# Mutating a nanobody against a TfoX/Sxy family protein

The target is a TfoX/Sxy family protein from Eubacteriales.

Target sequence: MASSAEYVQFVCEQMRGAGEVTCRKMFGDYCLYCNGKVLGLVCDDVVYLKPTPTVQQRLPDAPRLPPYQGARPQVVLEELEDTDFLTQLIGDMWTELPFPKPKKAKRDAK

Starting nanobody binder, numbered sequentially along its chain: QVQLQESGGGLVQAGGSLRLSCAASGNISSIKIMGWYRQAPGKEREFVAAIFRSGRIIYADSVKGRFTISRDNAKNTVYLQMNSLKPEDTAVYYCASILRSYWGQGTQVTVSS

Predicted structure:
């Protein structure tokens, strides 16, 4: 099952206070980014966040669900209406995330 | 608002079977994902199985092949058929509506060796 483009756009808009939030389609799912780092994904219209220390501490009662069979459980994000909460959550979890590995040649160091 | 009520737990010998039921009330048509979690004493609650409204199903690796989740939409009920039970399956089993974070009260499953 794929997530609808309308839902994914809504998710990105609700998180926009944290920075440049984008969604890239990948094999029927969407990968969520903020300012160049991967936050998680949207599968089957469900938002999953990587279980960083911040996410686990702030959403201790949120269900952990594998996004697909064989995956490790990730934190399901249910609250999408409280944009102030999302801004703080995403902003703080961001510091705990790596940048994706570059796939293209680096620009010149100079 | 949805209320969830588990039933079907009990004491069973290793190798045996149990069928858990989770009856939902209220407006279940908004529930996308129903699932089962379990918690043994002194351990964190862990995922067991989930069924999506679309019919998609996911199992924890530790129960895959032994447990079967199913849904009867007409009855607003989700089932967990547990076969080949082991003592390590002993836990309180909770039904959940995952996106709305509604939880049942739990039903005890005890598997004796």
């Amino acid at each position: 099952m794929a997530s609808s483009a309308e839902y994914v756009q809504f998710v990105c808009e609700q998180m926009r206070g944290a920075g440049e939030v984008t969604c890239r389609k990948m094999f029927g799912d969407y990968c969520l980014y903020c300012n160049g780092k991967v936050l998680g994904l949207v599968c089957d219209d469900v938002v999953y966040l990587k279980p960083t220390p911040t996410v686990q501490q702030r959403l201790p009662d949120a269900p952990r669900l594998p996004p697909y069979q064989g995956a490790r459980p990730q934190v399901v994000l249910e609250e999408l209406e409280d944009t102030d909460f999302l801004t703080q959550l995403i902003g703080d979890m961001w510091t705990e995330l790596p940048f994706p590995k570059p796939k293209k040649a680096k620009r010149d160091a100079k | 608002q949805v209320q969830l009520q588990e039933s079907g737990g009990g004491l069973v010998q290793a190798g045996g079977s149990l069928r858990l039921s989770c009856a939902a009330s209220g407006n279940i048509s908004s529930i996308k994902i129903m699932g089962w979690y379990r918690q043994a004493p002194g351990k964190e609650r862990e995922f067991v199985a989930a069924i999506f409204r679309s019919g998609r199903i996911i199992y924890a690796d530790s129960v895959k092949g032994r447990f079967t989740i199913s849904r009867d939409n007409a009855k607003n009920t989700v089932y967990l058929q547990m076969n080949s039970l082991k003592p390590e399956d002993t836990a309180v089993y909770y039904c959940a509506s995952i996106l709305r974070s509604y939880w049942g009260q739990g039903t005890q499953v005890t598997v004796s060796s």

Every structure and outcome here is a model's prediction, plausible but never measured.

## Round 1

Q: Does R56L with I58H favour binding or disfavour it?

A: It strongly disfavours predicted binding, so the starting design remains the current lead. In the binder's CDR2 loop, Arg56 forms a salt bridge with target Asp44 and a hydrogen bond to the backbone of Pro67, while Ile58 rests against target Pro66, Tyr68 and Gln69. Leucine can make neither of arginine's bonds, and histidine is more polar than isoleucine. The variant has no reliable pose, and either mutation could be responsible.

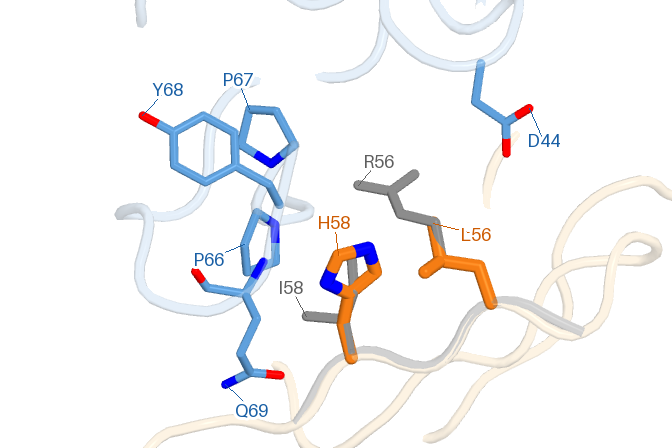
R56L and I58H, overlaid on the lead's pose near target Asp44 and Pro66 to Gln69, with old side chains gray, new ones orange and target residues blue. Each close-up shows one of several predicted models, with close polar atoms joined by dashes; the discussion ignores those that don't recur across predictions.

## Round 2

Q: Does the I98R, R100W variant bind more tightly than the current lead?

A: No, far less tightly, the model predicts. In the binder's CDR3, Ile98 lies on a hydrophobic patch of target Pro63, Leu65 and Val76, whereas Arg100 only grazes Glu78. No convincing complex emerges, perhaps because a charge suits that patch poorly, though the bulky tryptophan may contribute.

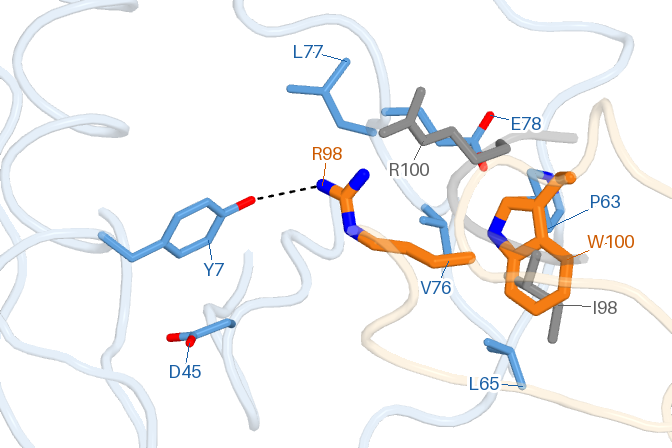
I98R and R100W, with target Pro63, Leu65, Val76 and Glu78.

## Round 3

Q: Could you tell me whether F52H with Y59A improves affinity?

A: No, predicted affinity drops. In CDR2, Phe52 lightly brushes target Asp44, Val46, Tyr48 and Leu65, and His52 settles against Asp44. Ala59 keeps Tyr59's hydrogen bond to target Gln69, which comes from the binder's backbone. Binder Ile98 loses touch with target Val76, but these contacts offer no clear explanation.

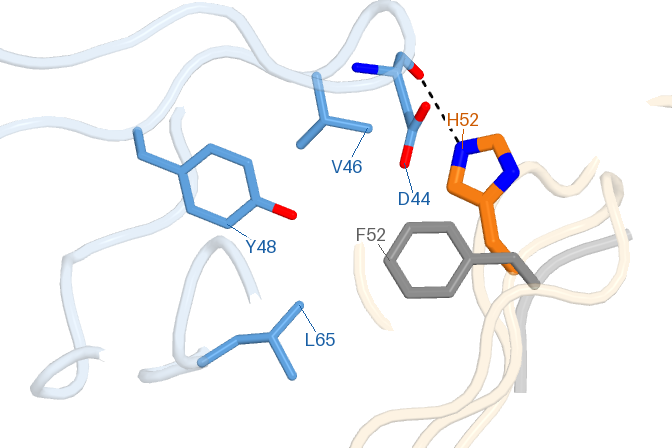
F52H, with target Asp44, Val46, Tyr48 and Leu65.

## Round 4

Q: Is the I98Y, S101H variant worth pursuing for binding?

A: No, it is expected to bind much worse. Binder Ser101, in CDR3, hydrogen-bonds to target Glu78 through both backbone and side chain. Rings replacing this small residue and Ile98 may crowd Glu78 and the hydrophobic patch, but without a dependable pose that remains an inference.

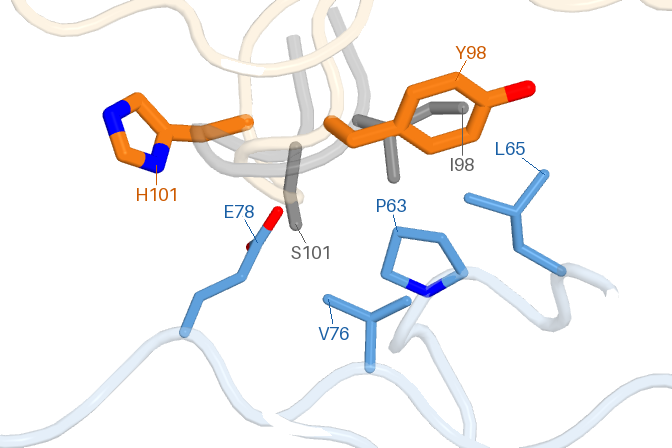
I98Y and S101H, with target Pro63, Leu65, Val76 and Glu78.

## Round 5

Q: Does the A50G, R56P variant enhance binding?

A: No, it greatly reduces predicted binding, and the model cannot place it with confidence. Binder Ala50, in CDR2, has only slight contact with target Leu65. Proline removes Arg56's charge and hydrogen-bond donors, and both glycine and proline could reshape the loop.

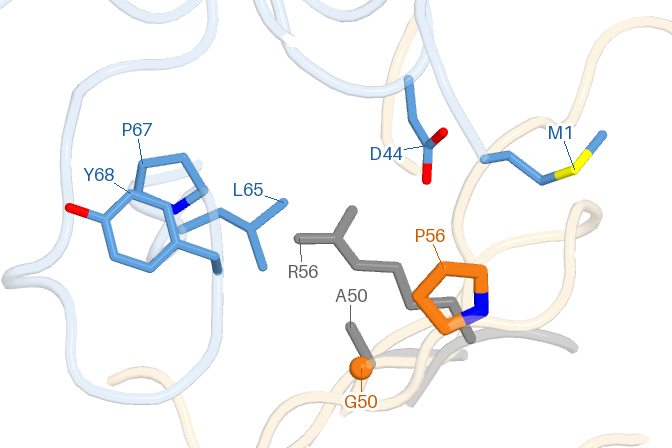
A50G and R56P, with target Asp44, Leu65 and Pro67.

## Round 6

Q: Tell me whether S54R with I58M compromises binding.

A: Yes, severely, according to the model, which finds no trustworthy pose. Binder Ser54, in CDR2, sits against target Met1, where arginine may be too large. Methionine keeps position 58 hydrophobic, but exchanges a branched shape for a flexible chain that may fit the target's loop less well.

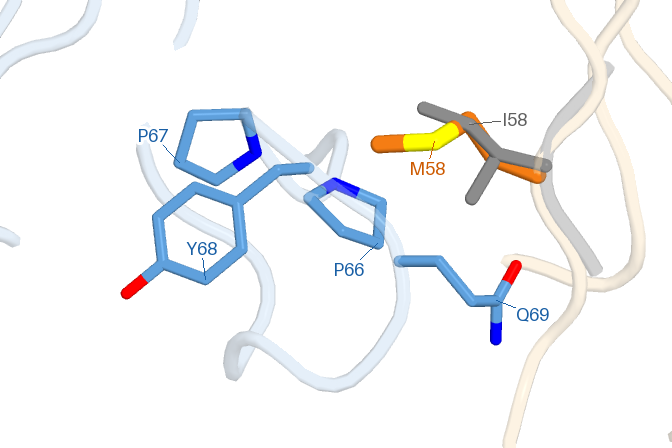
I58M, with target Pro66, Pro67, Tyr68 and Gln69.

## Round 7

Q: Does F52P with S101D favour binding or disfavour it?

A: It heavily disfavours computed binding, leaving the pose uncertain. Aspartate would put a negative charge beside target Glu78, where serine forms hydrogen bonds. Proline removes the binder's ring near target Asp44 and may distort CDR2, so repulsion is only one possible cause.

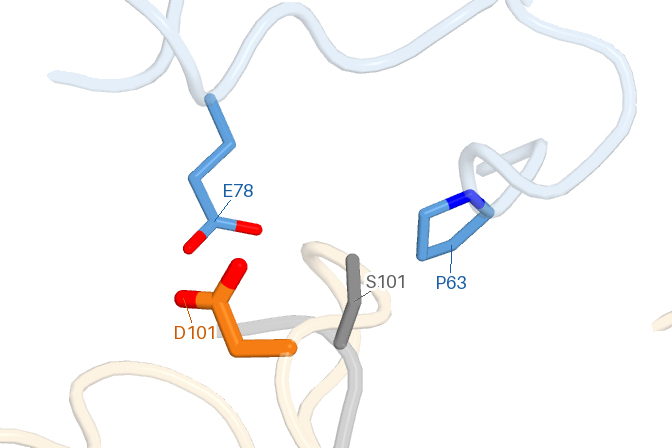
S101D, overlaid on the lead's pose beside target Pro63 and Glu78.

## Round 8

Q: Does the I58Y, R100K variant bind more tightly than the current lead?

A: No, it is predicted to bind far less tightly and has no credible pose. Lysine preserves the charge at a binder position that scarcely reaches target Glu78. Suspicion therefore leans toward tyrosine, which may be too broad for Ile58's place against target Pro66, Tyr68 and Gln69.

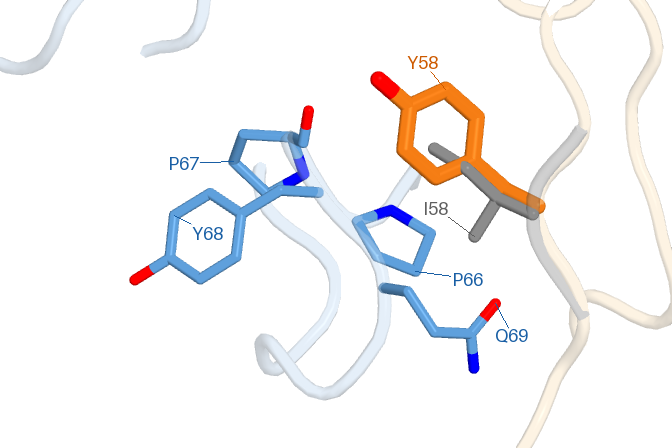
I58Y, overlaid on the lead's pose beside target Pro66 to Gln69.

## Round 9

Q: Could you tell me whether F52Y with L99H improves affinity?

A: Yes, predicted affinity improves, and both mutations enter the current lead. Where Phe52 made only glancing contacts, Tyr52 presses against target Asp44 and hydrogen-bonds to Tyr48, as its added hydroxyl allows. In CDR3, Leu99 lay on target Val46; His99 instead lies against Glu78 and bonds to it through the binder's backbone. Both bring polar groups to polar partners, and either could account for the gain.

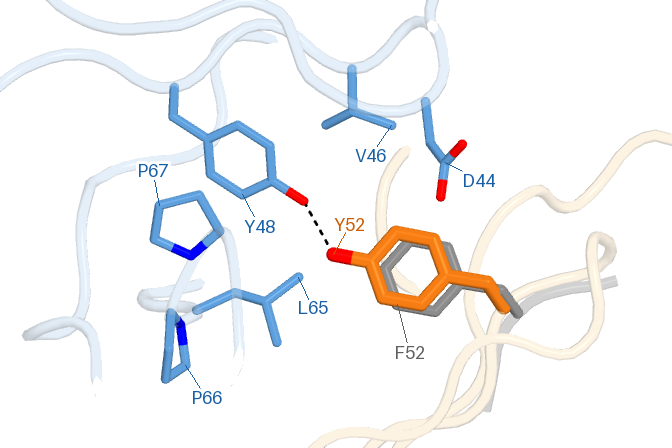
F52Y, with target Asp44, Val46, Tyr48 and Leu65.

## Round 10

Q: Is the I58S, H99G variant worth pursuing for binding?

A: No, its modelled binding is much worse, with no settled pose. Serine offers little of Ile58's hydrophobic surface to target Pro66 and Tyr68, and glycine removes the ring that meets target Glu78. Both plausibly leave gaps.

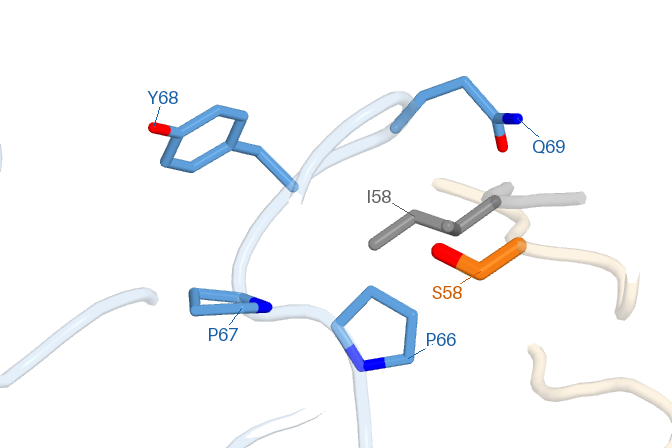
I58S, with target Pro66, Pro67, Tyr68 and Gln69.

## Round 11

Q: Does the H99G, S101R variant enhance binding?

A: No, it reduces predicted binding. Gly99 keeps the backbone bond to target Glu78 but loses histidine's packing. Arg101 trades serine's hydrogen bonds for a salt bridge with Glu78 and contact with target Asp61. The charge pairing apparently fails to repay what is lost.

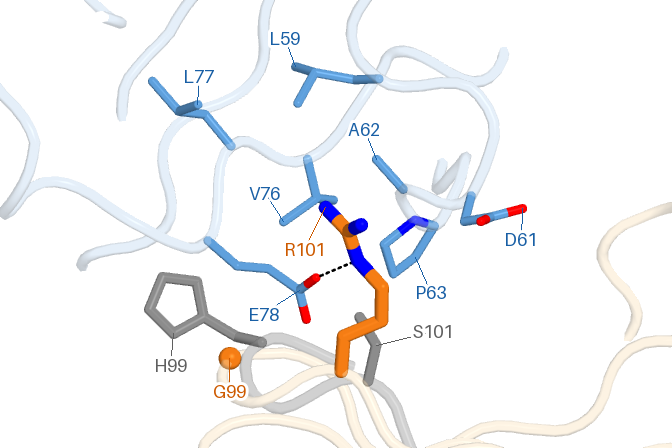
H99G and S101R, with target Asp61, Pro63 and Glu78.

## Round 12

Q: Tell me whether I58A with S101G compromises binding.

A: Yes, predicted binding is badly compromised. Alanine shortens the side chain facing target Pro66, Tyr68 and Gln69, while glycine removes the hydroxyl that bonds to target Glu78. Trimming both CDR2 and CDR3 may leave too little grip, and no reliable complex appears.

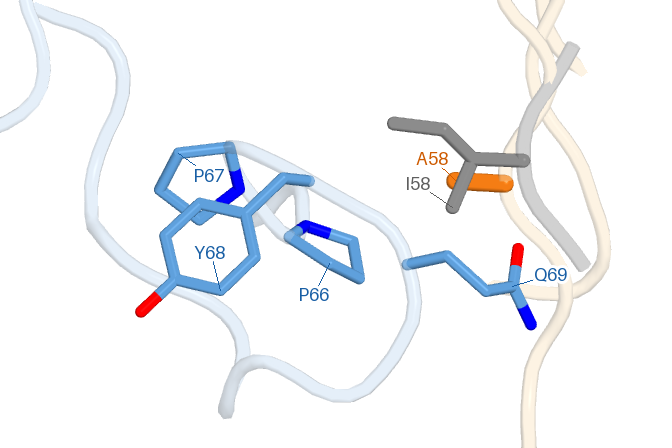
I58A, with target Pro66, Pro67, Tyr68 and Gln69.

## Round 13

Q: Does Y52R with Y59W favour binding or disfavour it?

A: It disfavours it in the model. Arg52 gives up the bond to target Tyr48 but gains a salt bridge with Asp44 and a bond to the Pro67 backbone. Binder Arg56 loses its own bond to Pro67, suggesting that the arginines compete. Trp59 keeps the backbone bond to target Gln69, yet the binder's framework Lys64 parts from Gln69, and His99 loses its backbone bond to target Glu78.

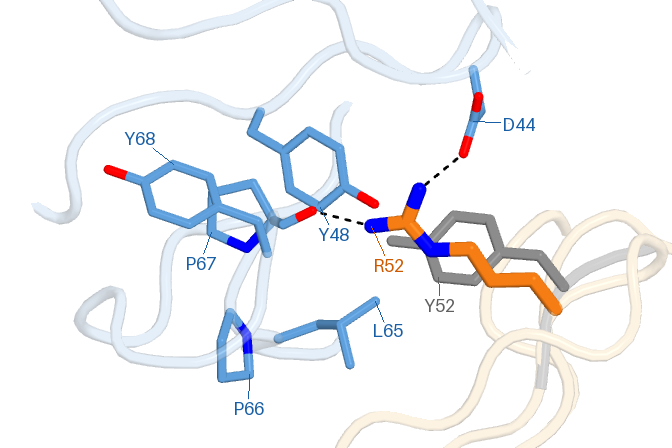
Y52R, with target Asp44, Tyr48 and Pro67.

## Round 14

Q: Does the Y52H, R100Q variant bind more tightly than the current lead?

A: Yes, more tightly by prediction, and it becomes the current lead. His52 stays against target Asp44 without tyrosine's bond to Tyr48. Binder Arg100 had by now acquired a backbone bond to target Glu78, which Gln100 merely skims. The contacts do not explain the gain. His52 also appeared in round 3's weaker variant, so the accompanying mutations probably matter.

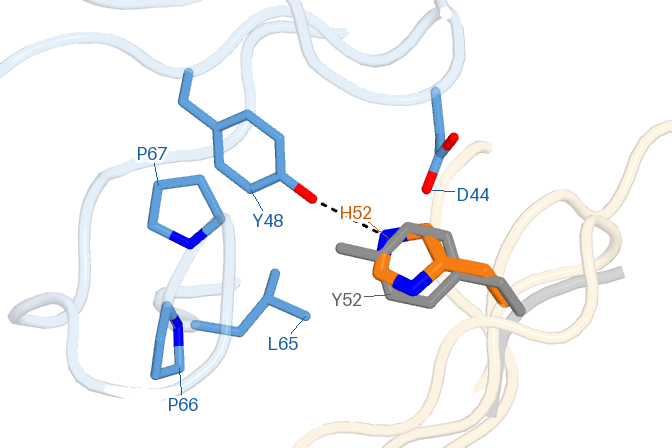
Y52H, with target Asp44, Tyr48 and Leu65.

## Round 15

Q: Could you tell me whether S54W with I58L improves affinity?

A: No, computed affinity falls steeply, and the pose is unresolved. Binder Ser54 now hydrogen-bonds to target Asp44 as well as touching Met1, and tryptophan may not fit there. Leucine branches differently from Ile58, which could matter against target Pro66, Tyr68 and Gln69, but its effect is not isolated.

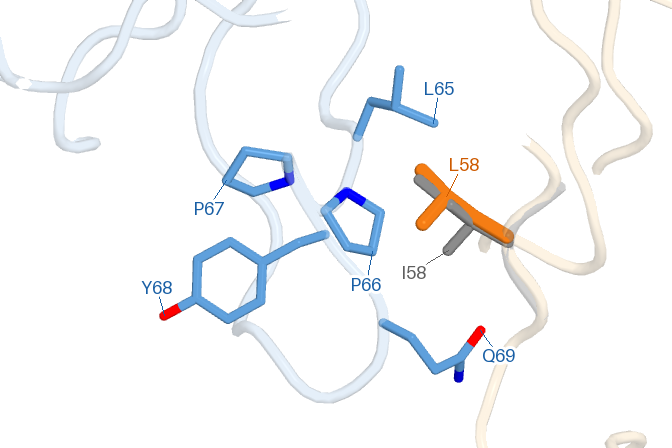
I58L, with target Leu65 to Gln69.

## Round 16

Q: Is the R56S, I57E variant worth pursuing for binding?

A: No, it is predicted to bind far worse. In the current lead, Arg56 forms salt bridges with target Asp29 and Asp44 and bonds to the Pro67 backbone; Ser56 only brushes Met1. Its neighbour at 57 grazes target Gln69 as either isoleucine or glutamate. Binder Ser54 and His99 also lose their packing on target Met1 and Glu78, respectively. Removing positive charge and adding negative charge probably suits this acidic region poorly.

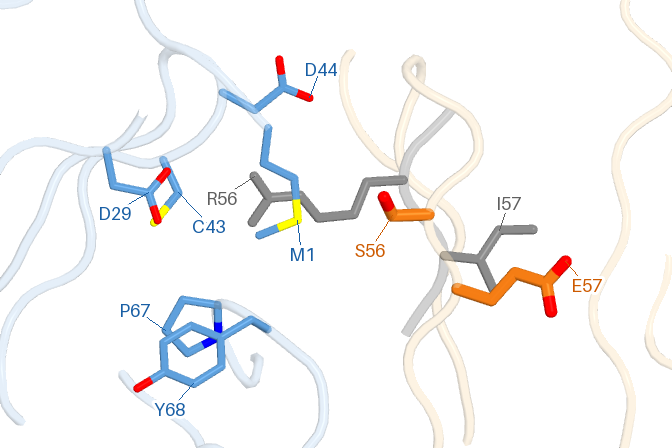
R56S and I57E, with target Met1, Asp29, Asp44 and Pro67.

## Round 17

Q: Does H99G with S101R enhance binding in the current lead, which now carries His52 and Gln100?

A: No, predicted binding is again reduced. Arg101 keeps serine's contact with target Pro63, forms a salt bridge with Glu78, and reaches Asp61, bonding to its backbone. However, serine's hydrogen bonds and His99's packing on Glu78 disappear, and binder Ile98 leaves target Val76. New contacts need not outweigh an existing fit.

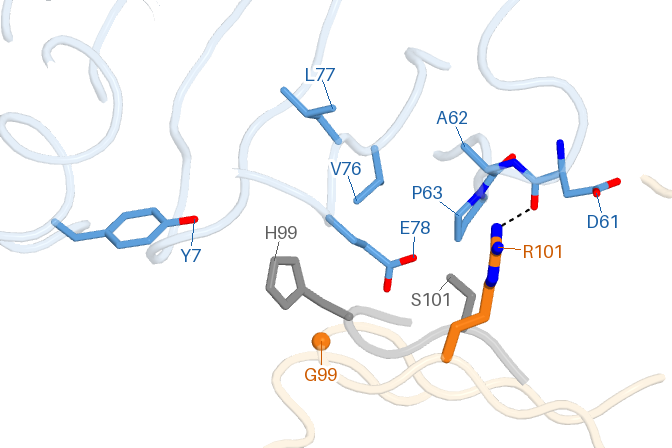
H99G and S101R, with target Asp61, Pro63, Val76 and Glu78.

## Round 18

Q: Tell me whether Y59F with I98V compromises binding.

A: Yes, modelled binding is compromised. Phe59 retains the backbone bond to target Gln69. Val98, one carbon shorter than isoleucine, keeps target Pro63 but loses Leu65 and Val76. Binder His99 shifts from target Glu78 to Val46, and Ser101 leaves Pro63. An underfilled hydrophobic patch is a plausible cause.

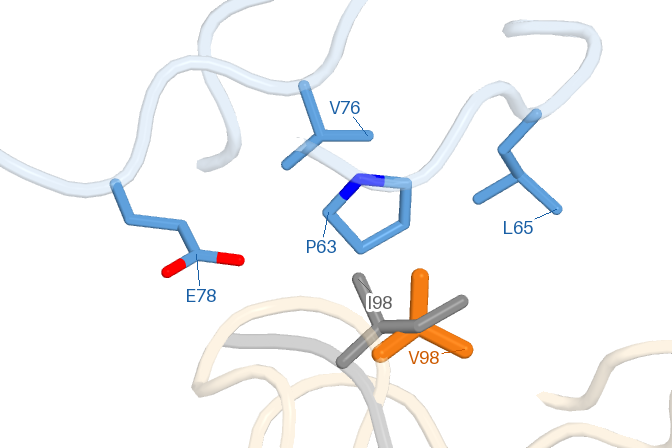
I98V, with target Pro63, Leu65, Val76 and Glu78.

## Round 19

Q: Does I33L with Y59F favour binding or disfavour it?

A: Neither, it seems: predicted binding is about the same, and the current lead stays. In CDR1, Leu33 covers target Val46 and Leu65 as isoleucine did, and Phe59 keeps its backbone bond. Binder His99 gains target Val46 while losing its bond to Glu78, Arg56 loses Pro67, and Ile98 loses Val76, so those contacts appear dispensable here. Y59F is tolerated in this pairing, which points toward I98V in round 18 without proving it.

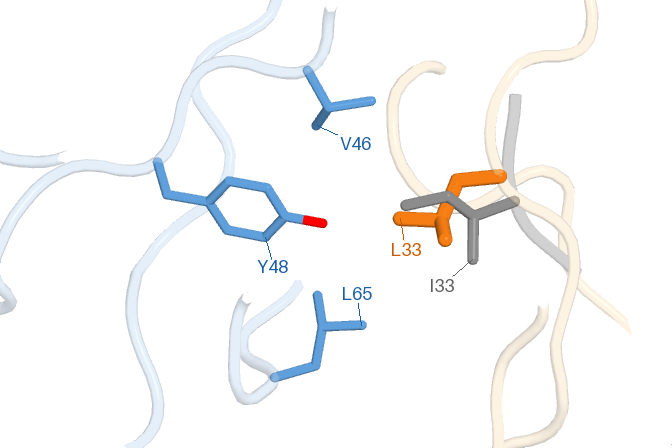
I33L, with target Val46, Tyr48 and Leu65.

## What the predictions favour

The best design comes from round 14 and differs from the start by F52H, L99H and R100Q. Its predicted binding is far better, though its interface is modelled with only moderate confidence.

Final sequence: QVQLQESGGGLVQAGGSLRLSCAASGNISSIKIMGWYRQAPGKEREFVAAIHRSGRIIYADSVKGRFTISRDNAKNTVYLQMNSLKPEDTAVYYCASIHQSYWGQGTQVTVSS

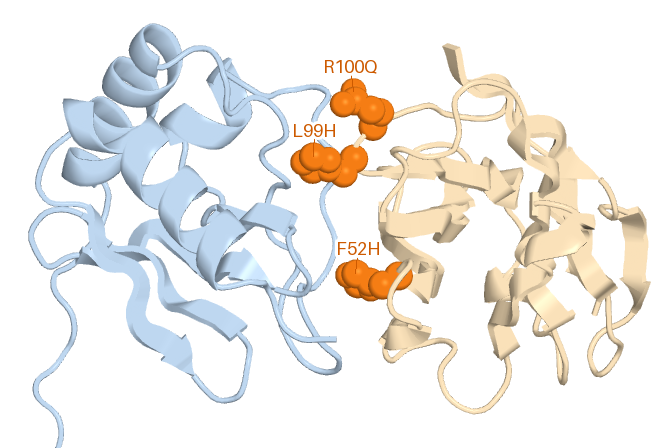
The final complex, with the target pale blue, the binder pale orange and side chains that differ from the start as orange spheres.

Because mutations came in pairs, each preference is an inference. On the target's hydrophobic surface, the predictions favour binder Ile58 against Pro66, Tyr68 and Gln69, and Ile98 against Pro63, Leu65 and Val76. Every variant replacing either fared worse. Binder position 33 accepts isoleucine or leucine against target Val46 and Leu65. Untested support comes from the binder's Lys32 at target Asp45, Tyr37 at Arg64, and Phe47 at Leu65 and Pro66.

Around target Asp29 and Asp44, they favour the binder's positively charged Arg56, a small polar Ser54, and a polar ring at 52. Beside target Glu78, they favour binder His99 and Ser101, with the neutral Gln100 between them. Binder position 59 bonds through its backbone, and tyrosine or phenylalanine appears acceptable.

The predictions argue against resizing the isoleucines at 58 and 98, putting proline in CDR2, adding bulk at 54, placing acidic residues near the target's own, or giving up a close fit for an extra salt bridge.